# Antibody loops against a Bacillota histidine kinase

The target is a histidine kinase from Bacillota, possibly just one domain of it: MTEDELLENASKLTSITNQLKLISRLIENVEYARLSGDEPTVFYQINSGLLGIINEGLVDIQEVIKGVSDEICPD

The starting antibody Fv, with each chain numbered sequentially: VH: QVQLPESGPRLVKPSETLSLTCSVSGESISKSRYIWTWIRQHPGKGLEWIGNIFARGFTNYSPSLKTRLTISIDTSKNQFYLRLNSATAADTAVYYCARIKLSIIEGFLLPLGLDVWGQGTTVTVSS VL: DIVMTQSPLSLPVTPGEPASISCRSSQSVQLSEDINPLDWYLQKPGQSPQLLIYLASNRASGVPDRFSGSGSGTYFTLKISRVEAEDVGVYYCMQELMLPPTFGQGTKVEIK

In silico complex, binder last:
Amino acid sequence: MTEDELLENASKLTSITNQLKLISRLIENVEYARLSGDEPTVFYQINSGLLGIINEGLVDIQEVIKGVSDEICPD
Amino acid sequence: QVQLPESGPRLVKPSETLSLTCSVSGESISKSRYIWTWIRQHPGKGLEWIGNIFARGFTNYSPSLKTRLTISIDTSKNQFYLRLNSATAADTAVYYCARIKLSIIEGFLLPLGLDVWGQGTTVTVSS
Amino acid sequence: DIVMTQSPLSLPVTPGEPASISCRSSQSVQLSEDINPLDWYLQKPGQSPQLLIYLASNRASGVPDRFSGSGSGTYFTLKISRVEAEDVGVYYCMQELMLPPTFGQGTKVEIK
């Protein structure tokens, strides 16, 4: 693996960390609303497709991780 | 340039099914950040929301139409559809398809309004 | 369902003068202190509606800055600082907080 390929893969992993932080913030906000009894906020987030957006983000992260793993592991 | 032309029969007989297609161009319908929407406008009247669909097939329907209404999506054709069973004269209207873009703002998922509309298609329900 | 009531229903205007349209909801459409899912649309004669304002106060792309939105909770206002001839048509508010999303009945703006 070249130095350029290592740096590219490290950049992909850093981007994943930022995506995970965004997903965590979405989850924290809706959970805070639920624990606070703010049902309108919870319903609004679910009806706007929050769970679908989170799932798509996680699938994208999985695809990037698989890509990096395949480049590091020469199977 | 995103465009949302509506198509389908312009005359529907009472008791038959009203069926419309929205063909999306300039954008992939499979992106989860969009909600695909049907709106109608009765002659000389205001706008009425009919329902919406997400890329993964989740739907919401107007309570007044729910028992007769099906909205579906075909991501391979980049199209979504309206099907309204048991049509009556009260279903005569201009039908629009439209798009909502979702954005994450301050840790919330927020709709940014119906930012792209089709040109509309007039459907008449008459003998 | 949240009922959206617009005032006035008809608004004759003189070009160059300001105009104001209000929209009142039967229930609060406020999500948080600064977030109100309330849109404004303009339907020009013979055209599809076009988005003017989203989230109560944000102008959509390409909308002139003479249009501004304000308000929160149950009362919202669309203002046109200097009306132009191209601004004629029917203006609608719409709430997106609760299913089903609901429109106001419309305000027809026309040159007097």

Every structure and outcome here is a model's prediction, not a measurement.

## CDR-H3 and its neighbouring loops

Q: H: and L: mark the antibody's heavy and light chains, and target residues take no prefix. What do H:E106→V and H:G107→S do in CDR-H3, when the starting design has no reliable pose to read contacts from?

A: The pair is predicted to impair binding. The mutant's placement is also uncertain, so contacts cannot say why.

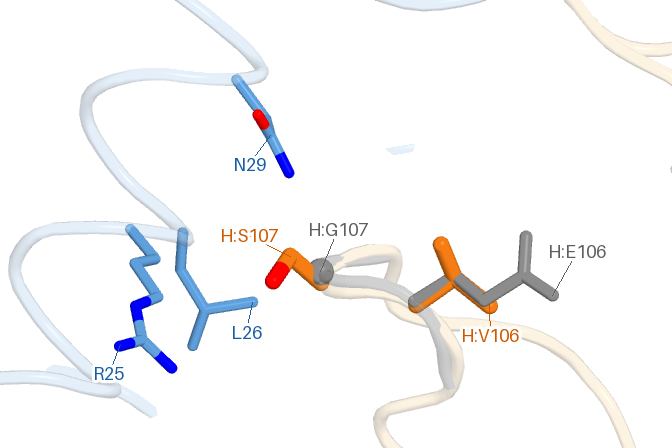
H:E106→V and H:G107→S with target R25, L26 and N29; old side chains are gray, new ones orange and target residues blue. In every panel, a dashed line is a polar contact in that particular model; the description keeps to bonds found in a majority of the models.

Q: How about H:S32→P in CDR-H1 with L:L97→N in CDR-L3, again with no known contacts?

A: This mutant scores below the start, which remains the running best. No dependable pose emerges to explain it.

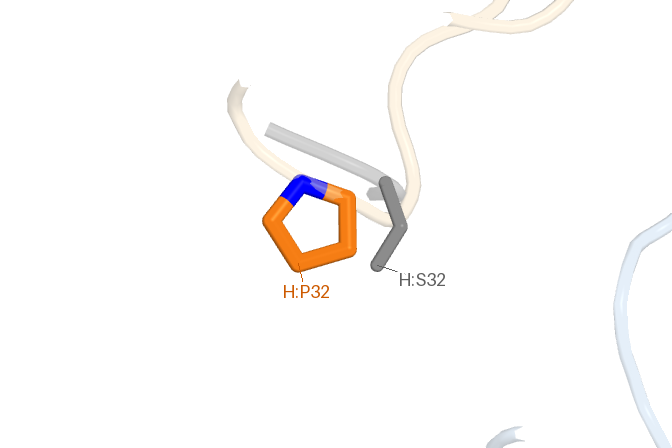
H:S32→P, with the old binder laid onto the new pose and no target residue near enough to draw.

Q: H:L102 in CDR-H3 has no assignable partner either. What follows from H:L102→N?

A: Predicted affinity rises, and this becomes the running best. The antibody now has a defined pose, with H:N102 hydrogen-bonding to the backbone of target S48. A plausible reason is that an amide can pair with exposed backbone, as leucine's side chain cannot.

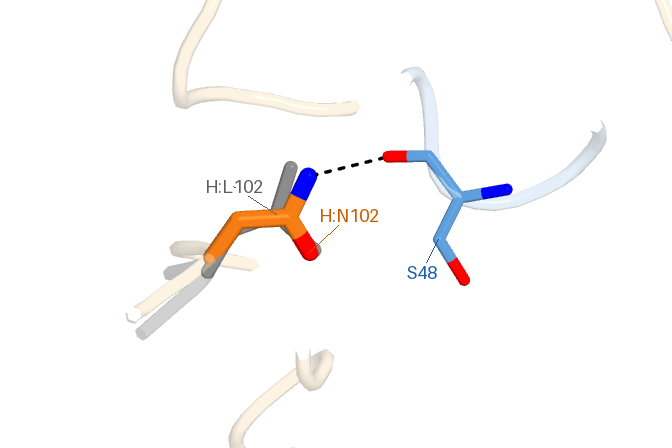
H:L102→N with target S48.

Q: H:F54 in CDR-H2 rests on target S48 and G49, while H:E106 grazes R25 and N29. What do H:F54→Y and H:E106→D do?

A: They come out behind in the prediction, and the pose becomes uncertain. Either the added hydroxyl or the shortened acid could be responsible.

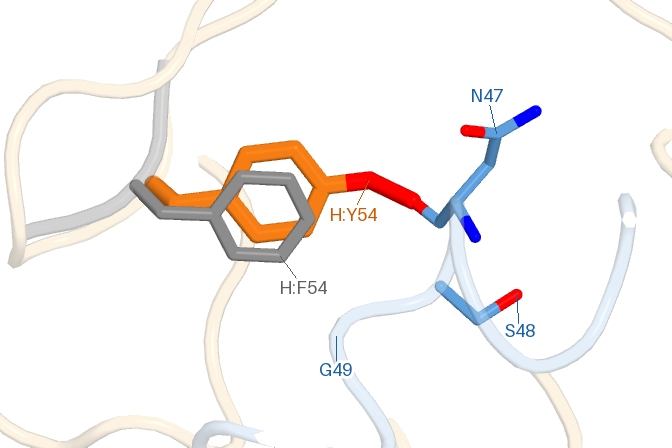
H:F54→Y with target N47, S48 and G49.

Q: H:L109 makes a backbone hydrogen bond to target Q45 and nestles against S48, G49, L50 and I53. How does H:L109→F fare?

A: Predicted affinity falls sharply, and the model can no longer place the antibody reliably. The rigid ring probably does not fit where the branched leucine does.

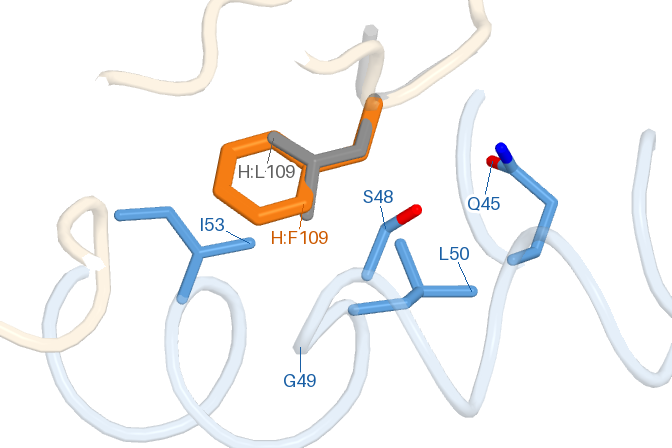
H:L109→F with target Q45, S48, G49, L50 and I53.

Q: H:S32 lies against target I53 and E56, and H:I104 against L26. What happens with H:S32→L and H:I104→L?

A: The mutant is far less likely to bind, by the model, and has no trustworthy pose. Extra bulk at H:32 or altered branching at H:104 might disturb the fit.

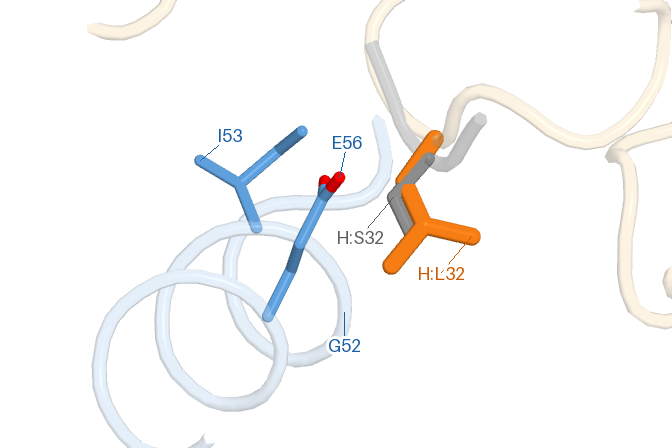
H:S32→L with target G52, I53 and E56.

Q: What if H:I104→L, at that L26 contact, comes with L:L97→I, where the leucine touches target Y44?

A: It scores far below the running best, again without a settled pose. Suspicion falls on the shared H:I104→L, but that mutation is never tested alone.

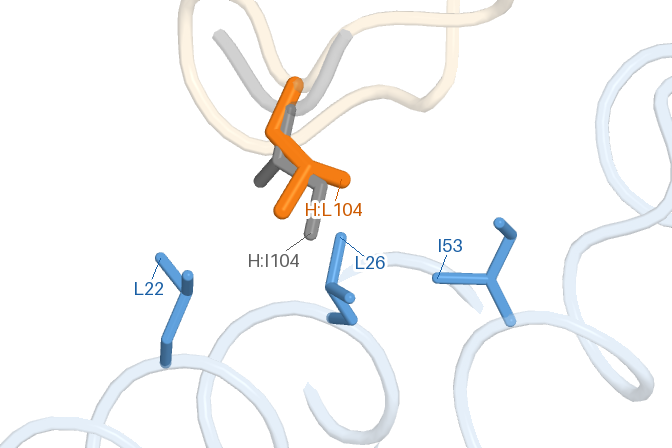
H:I104→L with target L22, L26 and I53.

## Along the target helix, from P40 to E56

Q: H:P111 in CDR-H3 sits against target Y44 and S48. What does H:P111→L change?

A: Predicted affinity rises steeply, and the mutation joins H:L102→N in the running best. Leucine keeps both contacts and adds a backbone hydrogen bond to Y44, while L:M98 now reaches target P40. Proline lacks a backbone NH and restricts the loop, so removing it probably permits the new bond.

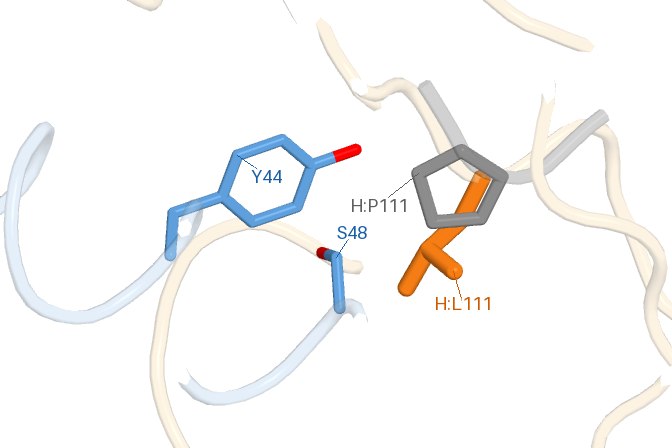
H:P111→L with target Y44 and S48.

Q: L:L97 still leans on target Y44. What does L:L97→M do?

A: The prediction is about level, and the mutation is not kept. Methionine touches P40 as well as Y44, but the wider reach brings no evident benefit.

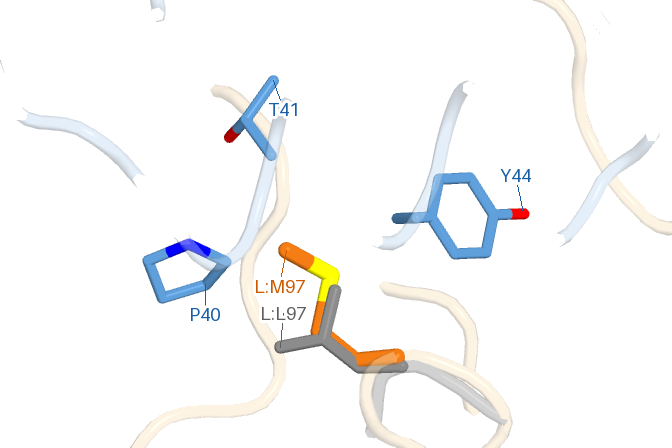
L:L97→M with target P40, T41 and Y44.

Q: H:S32 now hydrogen-bonds to target E56, and H:F58 in CDR-H2 just brushes I46. How do H:S32→W and H:F58→L fare?

A: Together they are predicted to impair binding. Tryptophan lies against I53 and E56 without serine's hydrogen bond, and H:L58 finds no lasting contact. These losses may outweigh a new salt bridge from H:R56 to target E56.

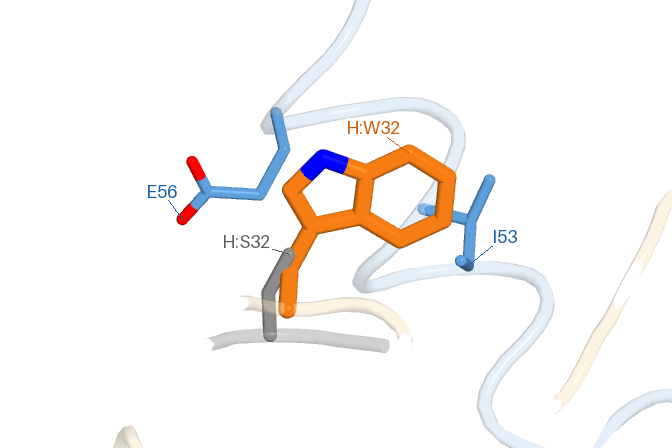
H:S32→W with target I53 and E56.

Q: L:M98 touches target P40. What is the effect of L:M98→Y?

A: Predicted affinity hardly moves, so methionine stays. Tyrosine keeps the P40 contact, while L:L99 loses touch with target N47. The position seems to tolerate either side chain.

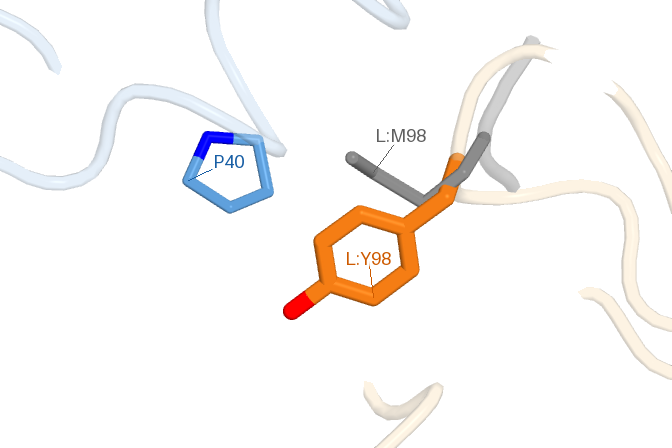
L:M98→Y with target P40.

Q: H:N102 hydrogen-bonds to the backbone of target S48. What comes of H:N102→F?

A: The mutant comes out far behind in the prediction. The ring meets target I53, but the S48 bond disappears, along with H:S32's bond to E56 and H:L109's contact with G49. New contacts from H:R56 to E56 and from the H:E106 backbone to N29 do not compensate. With both leucine and phenylalanine trailing asparagine, this spot appears to prefer a small polar residue.

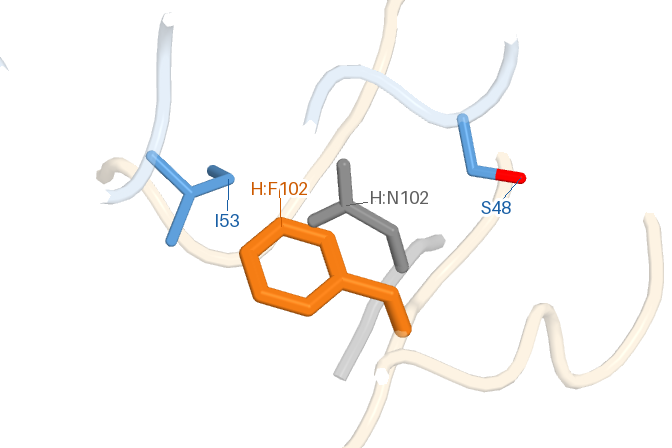
H:N102→F with target S48 and I53.

## The patch around target Y44

Q: L:L31 in CDR-L1 covers target T41 and Y44. What does L:L31→N do?

A: It is less likely to bind, by the model. Asparagine keeps T41 but loses Y44, although H:I35 gains contact with target S48 and L:S32 a hydrogen bond to D38. Nonpolar cover for the tyrosine ring seems to matter more than those additions.

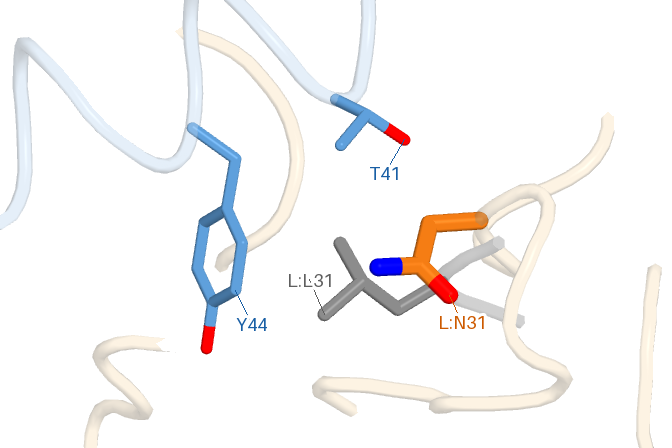
L:L31→N with target T41 and Y44.

Q: H:L111 touches target Y44 and S48, with its backbone bonded to Y44. What happens with H:L111→K?

A: The two are roughly tied in the prediction, and leucine stays. Lysine preserves those interactions. Elsewhere, H:S32 gains contact with I53 and a backbone bond to E56, H:I35 meets S48, and L:M98 leaves P40. The tie suggests that the backbone at H:111 counts for more than the side chain.

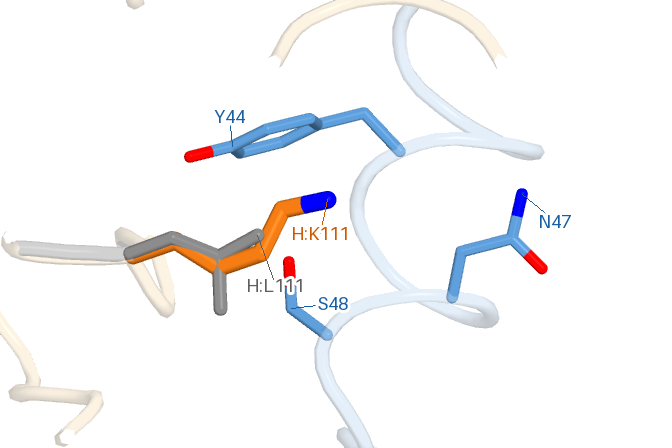
H:L111→K with target Y44, N47 and S48.

Q: L:P37 in CDR-L1 and L:L97 both contact target Y44. How do L:P37→I and L:L97→F fare together?

A: They are predicted to improve binding, and both enter the running best. Isoleucine stays on Y44, while phenylalanine spans P40, T41 and Y44. H:N102's bond to S48 and L:M98's contact with P40 are lost. Fuller nonpolar packing may explain the gain, though neither mutation can be credited alone.

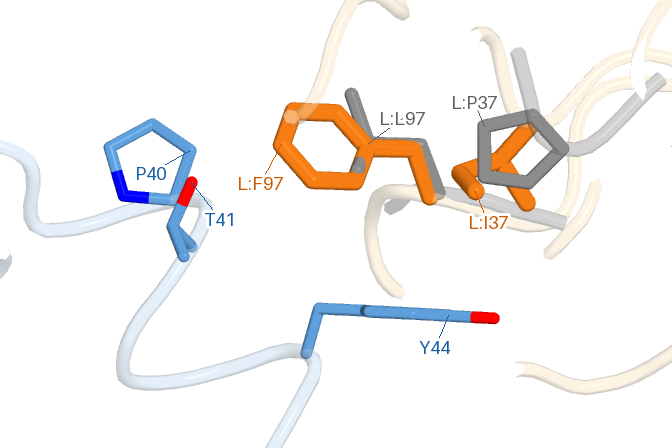
L:P37→I and L:L97→F with target P40, T41 and Y44.

## CDR-H3 against target L50 and I53

Q: H:L109 retains its backbone bond to target Q45 and its seat on S48, G49, L50 and I53. What does H:L109→R do?

A: Predicted affinity falls. Arginine keeps all those contacts and adds a hydrogen bond to the S48 backbone, while H:R56 meets target E56. The contacts do not explain the loss, though burying a charge beside L50 and I53 may be costly.

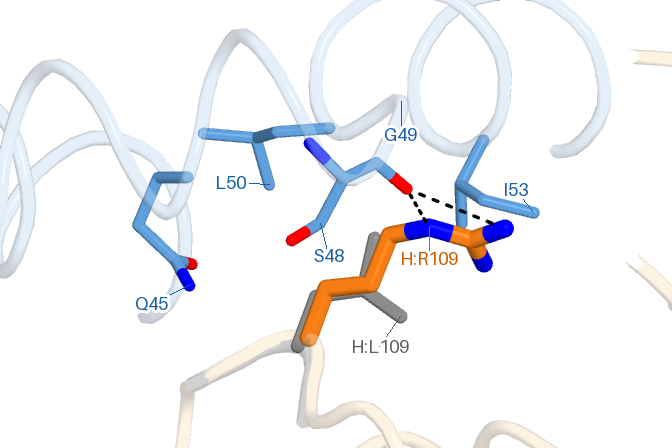
H:L109→R with target Q45, S48, G49, L50 and I53.

Q: What about H:L109→T in that same seat, together with L:F97→W, where phenylalanine covers target P40, T41 and Y44?

A: The mutant scores below the running best. Tryptophan keeps the same partners, while threonine adds a backbone bond to S48 but loses G49. H:N102 regains its S48 bond, and both it and H:I104 reach I53. Meanwhile, H:N60 loses its bond to the N47 backbone and L:L31 leaves T41. Threonine may underfill leucine's space, but the larger tryptophan could also contribute.

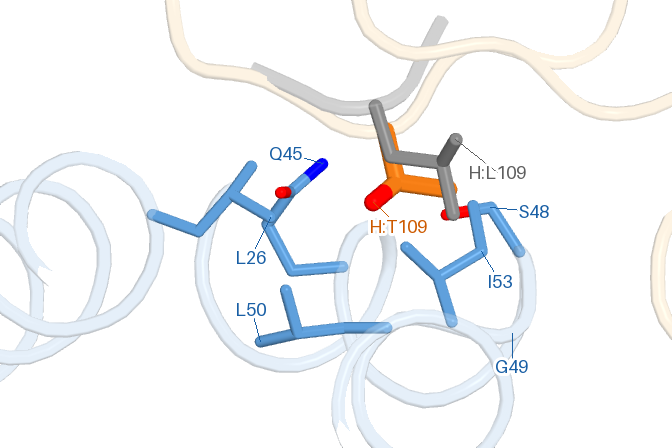
H:L109→T with target L26, Q45, S48, G49, L50 and I53.

## The whole interface

The overall best carries H:L102→N, H:P111→L, L:P37→I and L:L97→F. It comes out far ahead of the start in the prediction, with a confidently modelled interface.

Its sequence: VH: QVQLPESGPRLVKPSETLSLTCSVSGESISKSRYIWTWIRQHPGKGLEWIGNIFARGFTNYSPSLKTRLTISIDTSKNQFYLRLNSATAADTAVYYCARIKNSIIEGFLLLLGLDVWGQGTTVTVSS VL: DIVMTQSPLSLPVTPGEPASISCRSSQSVQLSEDINILDWYLQKPGQSPQLLIYLASNRASGVPDRFSGSGSGTYFTLKISRVEAEDVGVYYCMQEFMLPPTFGQGTKVEIK

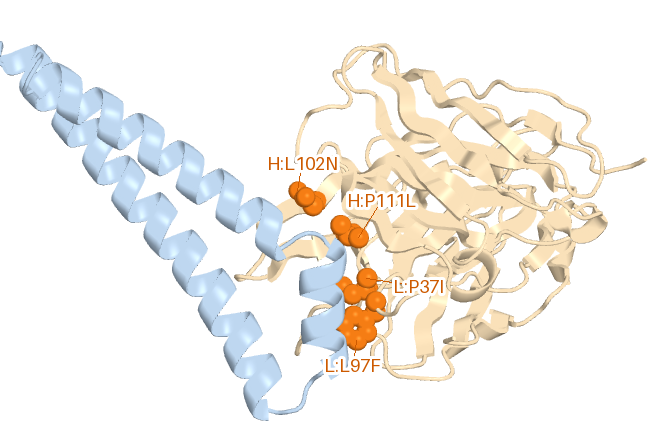
The final complex, with the target pale blue, the binder pale orange and side chains that differ from the start as orange spheres.

The predictions favor a CDR-H3 that grips this helical site through its backbone, with H:G107, H:L109 and H:L111 bonding to target N29, Q45 and Y44, respectively. H:109 does best as leucine, while H:111 takes leucine or lysine over proline. H:102 prefers asparagine to the hydrophobic residues tried, although its hydrogen bond is absent from the final model.

Around target Y44, the model favors nonpolar side chains: L:L31, plus L:I37 and L:F97 as a pair. The heavy chain adds packing from H:F54 on S48 and G49, H:F58 on N47, H:I104 on L22 and L26, and H:F108 on N29 and Q45. Small polar H:S32 and H:N60 bond to E56 and the N47 backbone.

The predictions argue against phenylalanine or arginine at H:109 and asparagine at L:31. Threonine at H:109 and replacements for H:S32 or H:I104 also look risky, though they appear only in double mutants. Extra contacts alone are a poor guide, since several mutants gain a hydrogen bond or salt bridge and still lose predicted affinity.